# Shaping a minibinder against a bacterial macro domain

Our target is a macro domain-containing protein from Alphaproteobacteria, and the sequence shown may be just one domain of it. The site is made mostly of loops, including a glycine-rich stretch, with a helical edge alongside.

Here is the target: MTHKNAPDKTHAIKITLSDITTLDVDAIVNAANEALLPGGGVCGAIHHAAGPELTNACRPLAPCPTGEARITPGFNLKAKFVIHTVGPVWHGGTQGEADLLASCYRQSILLAVENNLASVAFPAISTGIFGYPEDQAAKIAVSTICELTGELAQMPQIYLCCFSPLARQHIEAACQNYASK

And here is our starting minibinder, 63 residues long: MSYFYSFDDAEDAREELEGYREAARNGLLTKEDLELQLEFMEDDGAPKEFIEKFKELIREVFR

Modelled complex:
């Protein structure tokens, strides 16, 4: 791996292989749907762990367009807040999916800064039933977070919470690729 | 990787539908909530088979 003299901003990212609903952070991010309903996967797990008040708090905030984010209390979660963001459905990469996915990370982090949060944990966004290729999604997550680290005076500690060892490998590869530039 | 929509795995699709069904049967979701999500799924190009099962779910819960 080749490094230039510029600071390695990938050290701003901590990678964890754990259940996001158990994390003691200021906010966890929900990979949400546009109606902000409890579906399956990580979204269903977050609503289940937070309790029914989360579902009720989401209703007046819907719809949440793709690429946008909304914030609610965490209710029964250890996390103080949930940031709900809606990633793009993958249609082959020609419909602005990369920009929309980057917007999810940017808008979520800006909400965290606005609310003075010190830490934010992200699941994989758009890589489940929405179909975004894991390696490409990982590159977008890492580059967006690292760019924001350079732009924001008070960047929260970012965790990328991986579902599997393969997902972790994609994030690690994305970090290595970013650092080598 | 040319990967369009991830419902190639029937288990993932079933788990997604069960999440909505469970929440609806527990009284967390209104018919209007699910109809809004259906509209977005159609606009997003969700697989036709999934859309039909989602419509059946709505009819089943709100008969």
């Amino acid at each position: 791996m080749t490094h230039k003299n510029a600071p390695d901003k990938t050290h701003a990212i901590k990678i964890t292989l754990s259940d996001i609903t158990t994390l003691d952070v200021d906010a966890i991010v929900n990979a949400a749907n546009e109606a902000l309903l409890p579906g399956g996967g990580v979204c269903g797990a977050i609503h289940h762990a937070a309790g029914p008040e989360l579902t009720n708090a989401c209703r007046p905030l819907a719809p949440c367009p793709t690429g946008e984010a909304r914030i609610t209390p965490g209710f029964n979660l250890k996390a103080k807040f949930v940031i709900h963001t809606v990633g793009p459905v993958w249609h082959g990469g020609t419909q602005g999916e990369a920009d929309l996915l980057a917007s999810c990370y940017r808008q979520s982090i800006l909400l965290a800064v606005e609310n003075n949060l010190a830490s934010v944990a992200f699941p994989a966004i758009s890589t489940g039933i929405f179909g975004y290729p894991e390696d490409q999604a990982a590159k977008i997550a890492v580059s967006t977070i690292c760019e924001l680290t350079g732009e924001l005076a008070q960047m929260p500690q970012i965790y990328l919470c991986c579902f599997s060892p393969l997902a972790r490998q994609h994030i690690e590869a994305a970090c290595q690729n970013y650092a080598s530039k | 990787m040319s990967y369009f929509y991830s419902f190639d795995d029937a288990e993932d699709a079933r788990e997604e539908l069960e999440g909505y069904r469970e929440a609806a049967r527990n009284g967390l979701l209104t018919k209007e909530d699910l109809e809004l999500q259906l509209e977005f799924m159609e606009d997003d190009g969700a697989p036709k088979e999934f859309i039909e099962k989602f419509k059946e779910l709505i009819r089943e819960v709100f008969r």

At the outset, the binder's first helix lies against target L37 through G40 and I129. Its second helix meets target N33, E34 and A35, and the loop between the helices reaches target P52 and R59.

Every structure and outcome here is a computational prediction, and none comes from an assay. Each mutant is made from the running best and compared with it, and substitutions carry forward only when the mutant comes out ahead.

## 1. D44R

We begin in the binder's second helix. D44 rests on target V89, hydrogen bonds through its backbone to target H91, and sits near the like charge of target E34. In the prediction, D44R renders the binder less sticky toward the target.

Arginine forms a salt bridge with target E34 and a hydrogen bond to T66, but gives up V89 and H91. The original fit seems to be worth more than the charge pairing.

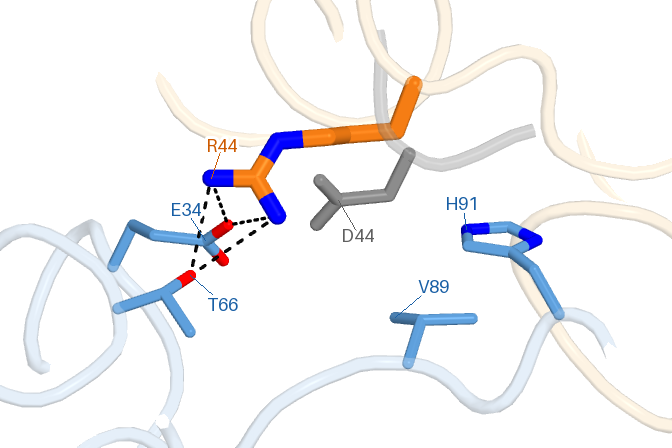
D44R is shown with target E34, T66, V89 and H91, the old side chain in gray, the new in orange and target residues in blue. Here and below, any dashes link polar atoms that lie close in one sampled model; the discussion ignores those that don't recur across predictions.

## 2. M1I, Y5D and E16V

In the binder's opening loop, M1 grazes target W90 and Y5 leans on target I129. E16, in the first helix, also meets I129 and hydrogen bonds to the backbone of target G40. Once M1I, Y5D and E16V are made, the binder is predicted to grip far more loosely than the running best does.

The binder cannot be placed reliably. Disrupting the contacts around target I129 and G40 may be responsible, but we cannot single out one substitution.

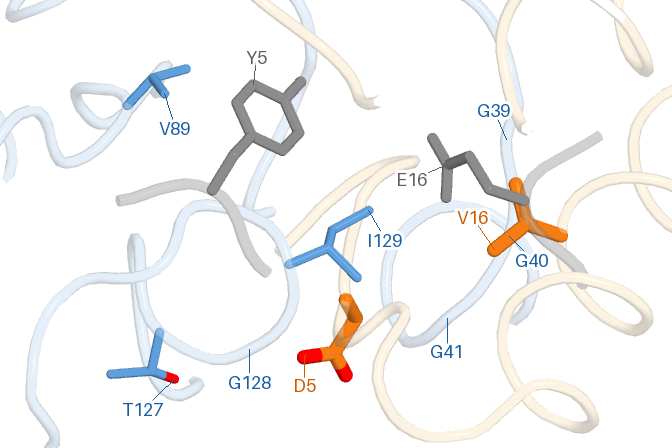
E16V and Y5D appear near target G39, G40, G41 and I129.

## 3. Q37E

Binder Q37, in the second helix, lies against target N33, A35 and L37 and hydrogen bonds to the A35 backbone. Note that Q37E is expected to weaken the complex.

Glutamate keeps that bond but leaves target L37. Elsewhere, binder F4 and D33 lose packing while F40 gains some. A negative charge so near target E34 is plausibly unwelcome.

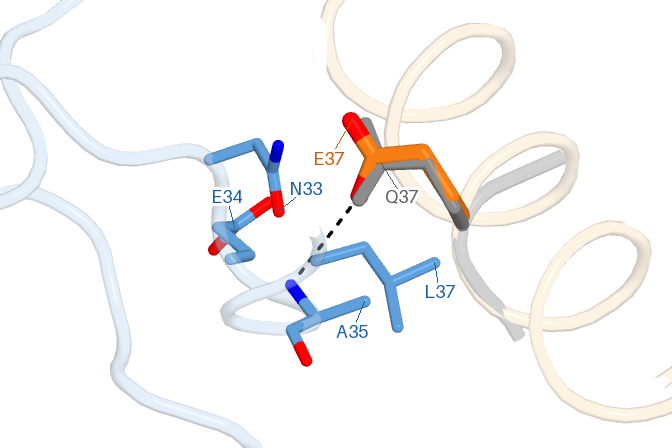
Q37E sits beside target N33, E34, A35 and L37.

## 4. D44E

We return to binder D44, with its contacts to target V89 and H91, and lengthen it by one carbon. As modelled, D44E makes the binder less sticky.

Glutamate stays near the negative target E34 while losing those contacts, although binder Y3 picks up V89. Keeping the charge is apparently not enough, so length probably matters.

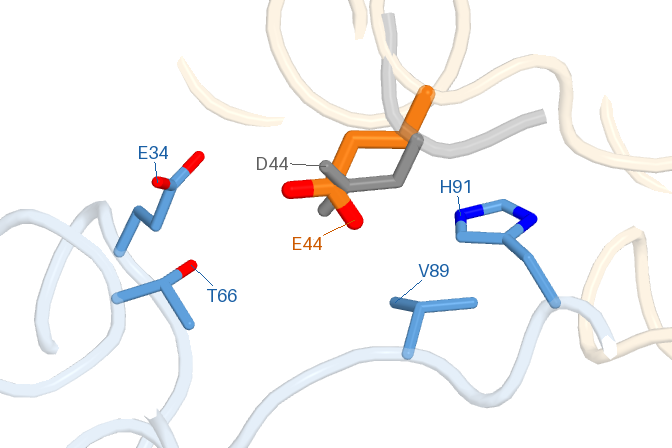
D44E is drawn with target E34, T66, V89 and H91.

## 5. L28I

Binder L28, in the connecting loop, touches target P52, and its backbone hydrogen bonds to target R59. With L28I in place, the computed grip is far looser than that of the running best.

No dependable bound structure emerges, so contacts cannot explain this. Perhaps branching next to the backbone disturbs the loop at this position.

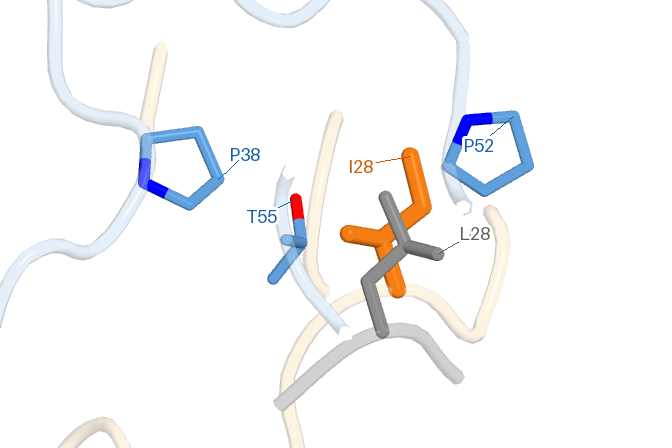
L28I appears with target P38, P52 and T55.

## 6. D44N

Now we neutralize binder D44, the neighbour of target E34, V89 and H91, while keeping roughly its size. D44N is expected to weaken the complex greatly.

We have no trustworthy pose to inspect. Taken with arginine and glutamate, this suggests that the position needs both the short reach and the charge of aspartate.

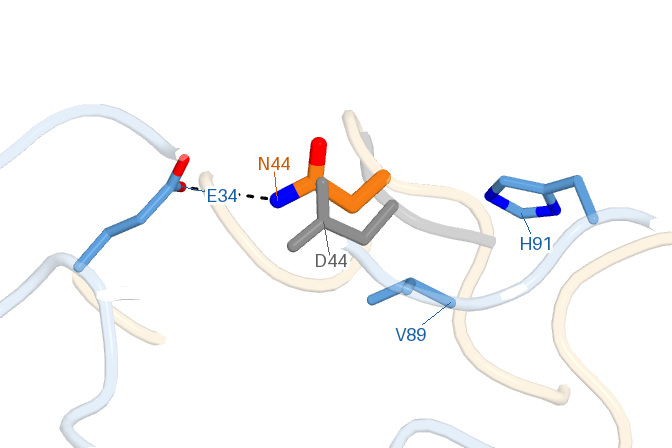
D44N is shown beside target E34, V89 and H91.

## 7. D12L

Binder D12, in the first helix, only brushes target I129. D12L is predicted to render the binder stickier, and this mutant becomes the running best.

Leucine makes only light contact with target G128 and I129, so packing explains little. A nonpolar side chain may suit the neighbourhood of an isoleucine better than a carboxylate, which prefers to stay in water.

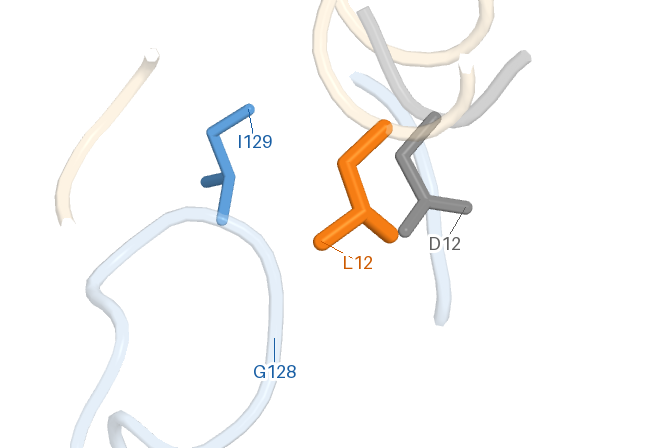
D12L lies next to target G128 and I129.

## 8. Q37E with L12 in place

Binder Q37 still touches target N33, A35 and L37 and bonds to the A35 backbone. Once Q37E is made in this background, the binder is expected to hold on more loosely than the running best.

Again the bond survives and target L37 is lost, and new packing by binder E16 and F50 does not compensate. The repeat supports a preference for the neutral amide.

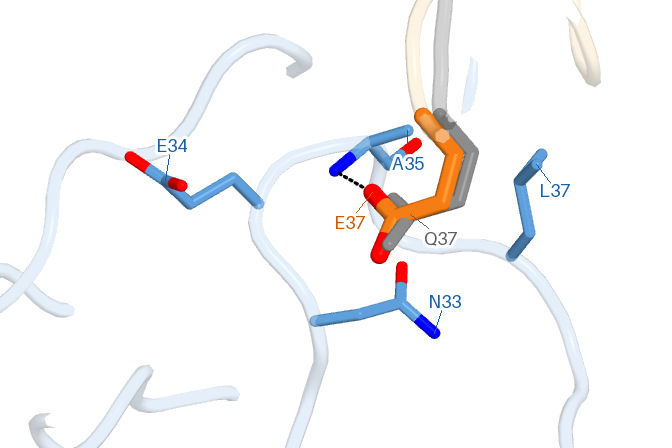
Q37E is seen with target N33, E34, A35 and L37.

## 9. L29F

Back in the connecting loop, binder L29 nestles against target L37 and P38. Note that L29F is expected to weaken the complex severely.

The binder's placement becomes uncertain. We can only infer that a rigid aromatic ring is too bulky for this corner.

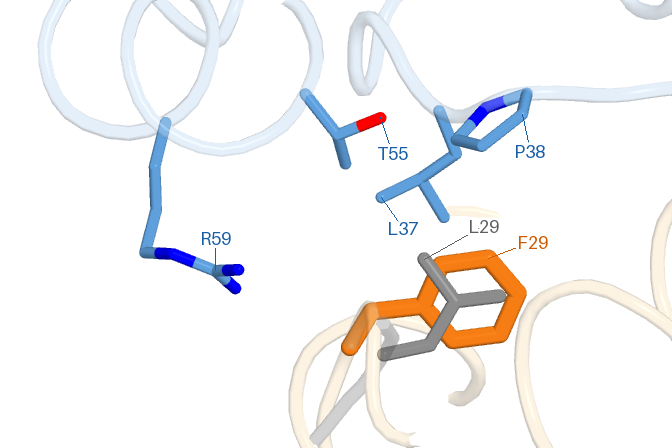
L29F appears among target L37, P38, T55 and R59.

## 10. L29V

We take the same leucine, against target L37 and P38, and shrink it. In the calculation, L29V renders the binder stickier, so it joins D12L in the running best.

Valine keeps target L37 and lets go of P38, so the contacts alone do not account for the gain. Given the result with phenylalanine, a smaller residue may let the loop settle more comfortably.

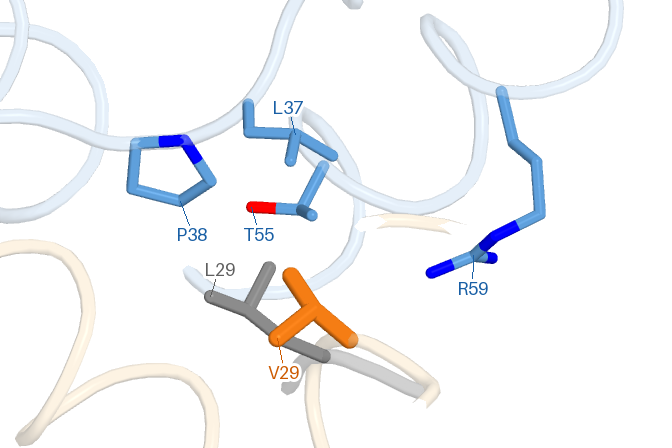
L29V appears among target L37, P38, T55 and R59.

## 11. M1Q, Y20F and D33E

Binder M1 has no lasting target contact. Y20, in the first helix, hydrogen bonds to target N33 and covers L37, P38 and G39. Binder D33, in the second helix, touches target L37 and forms a salt bridge with R59. Once M1Q, Y20F and D33E are made, the predicted grip is tighter than that of the running best, and all three carry forward.

Binder Q1 stays free. F20 trades the hydrogen bond for packing against target N33, and binder E33 keeps its contacts while also lying along R59. Binder L36 loses target A35. Either the less polar ring or the longer acid could be helping; this mutant does not separate the substitutions.

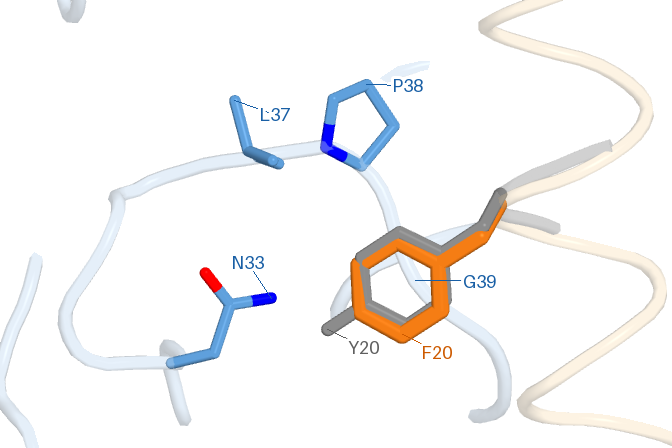
Y20F is drawn against target N33, L37, P38 and G39.

## 12. E16P

Binder E16 bonds to the backbone of target G40 and rests on I129. E16P is expected to weaken the complex.

The binder shifts. Its backbone now bonds to target G40 and P38, but proline misses target I129, and binder D44 leaves target V89. Proline probably strains the helix, and it has no polar side chain to offer the loop.

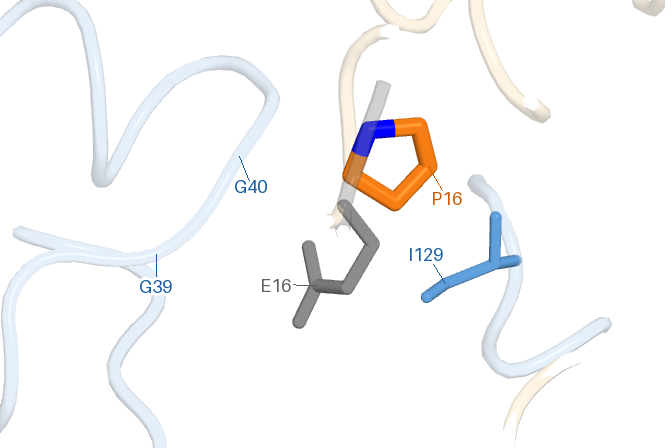
E16P is shown with target G39, G40 and I129.

## 13. E16N

Next, a short amide replaces that same glutamate at target G40 and I129. E16N renders the modelled binder far less sticky.

Asparagine touches both residues but makes no hydrogen bond, and binder D44 again leaves target V89. Glycine-rich loops often present backbone NH groups to anions, so glutamate's reach and charge may both count.

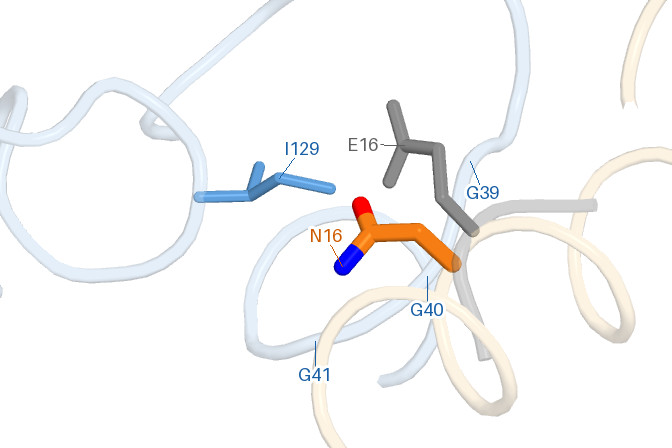
E16N is shown with target G39, G40, G41 and I129.

## 14. E16Y

Now an aromatic ring takes the place of binder E16 at target G40 and I129. With E16Y, the binder is predicted to grip far more loosely than the running best does.

Tyrosine lies against both, yet its hydrogen bond to G40 runs from backbone to backbone. Packing seems a poor replacement for the carboxylate.

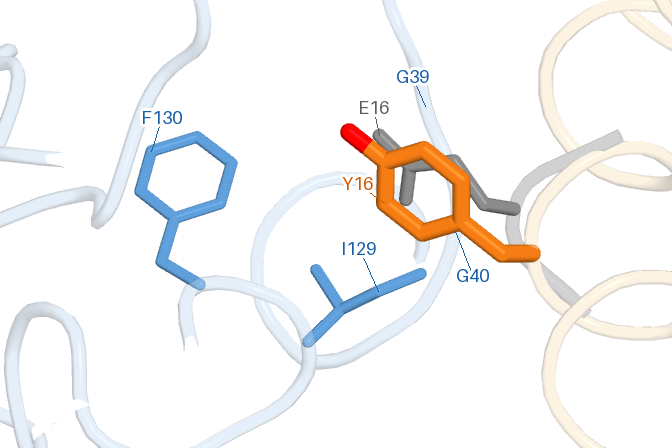
E16Y is shown with target G39, G40, I129 and F130.

## 15. S2Q, L34V and Q37M

Binder S2, in the opening loop, has no steady partner. In the second helix, binder L34 skims target L37, while Q37 meets target N33 and A35 and bonds to the A35 backbone. Together, S2Q, L34V and Q37M are expected to weaken the complex greatly.

Binder Q2 and V34 merely graze target F163 and L37, respectively. Methionine keeps the packing but loses the hydrogen bond. That loss is a likely contributor, though nothing here isolates it.

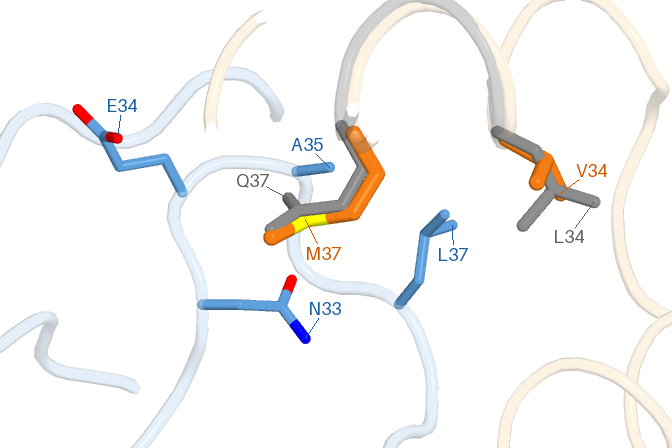
Q37M and L34V appear with target N33, E34, A35 and L37.

## 16. A23V

Binder A23, in the first helix, sets its methyl group against target P38. A23V is computed to make the binder less sticky.

Valine still meets P38, and binder L28 and F40 gain target T55 and A35, respectively, so the contacts give no clear explanation. Extra bulk or valine's poorer fit in helices may be the cost.

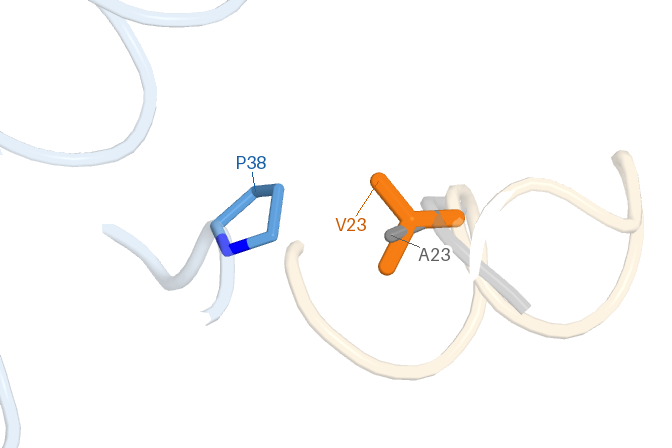
A23V is drawn beside target P38.

## What this target wants

The best design overall is mutant 11, which carries M1Q, D12L, Y20F, L29V and D33E. It is predicted to bind far better than the start, with a confidently modelled interface.

Here is its sequence: QSYFYSFDDAELAREELEGFREAARNGLVTKEELELQLEFMEDDGAPKEFIEKFKELIREVFR

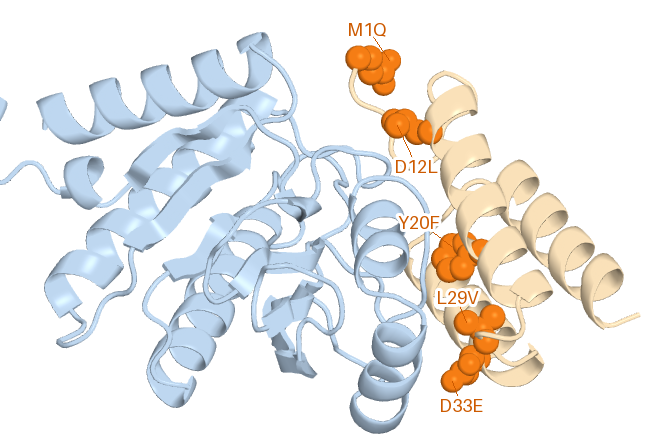
The final complex has the target in pale blue, the binder in pale orange and side chains that differ from the start as orange spheres.

Along the binder's first helix, the predictions favor leucine at 12 beside target I129, glutamate at 16 for the backbone of target G40, an aromatic ring at 20 over target L37 through G39, and a small alanine at 23 against target P38. In the connecting loop, they favor leucine at 28 on target P52 and a compact valine at 29 on target L37.

Along the second helix, the favored design has an acid at 33 paired with target R59, a neutral glutamine at 37 bonding to target A35, and aspartate at 44 by target V89 and H91. Binder F40 covers target E34 and P63, though no mutant tests it.

The predictions argue against added bulk at binder positions 23 and 29, isoleucine at 28, an acid at 37, and giving up E16 or D44, even where a replacement offers a new salt bridge.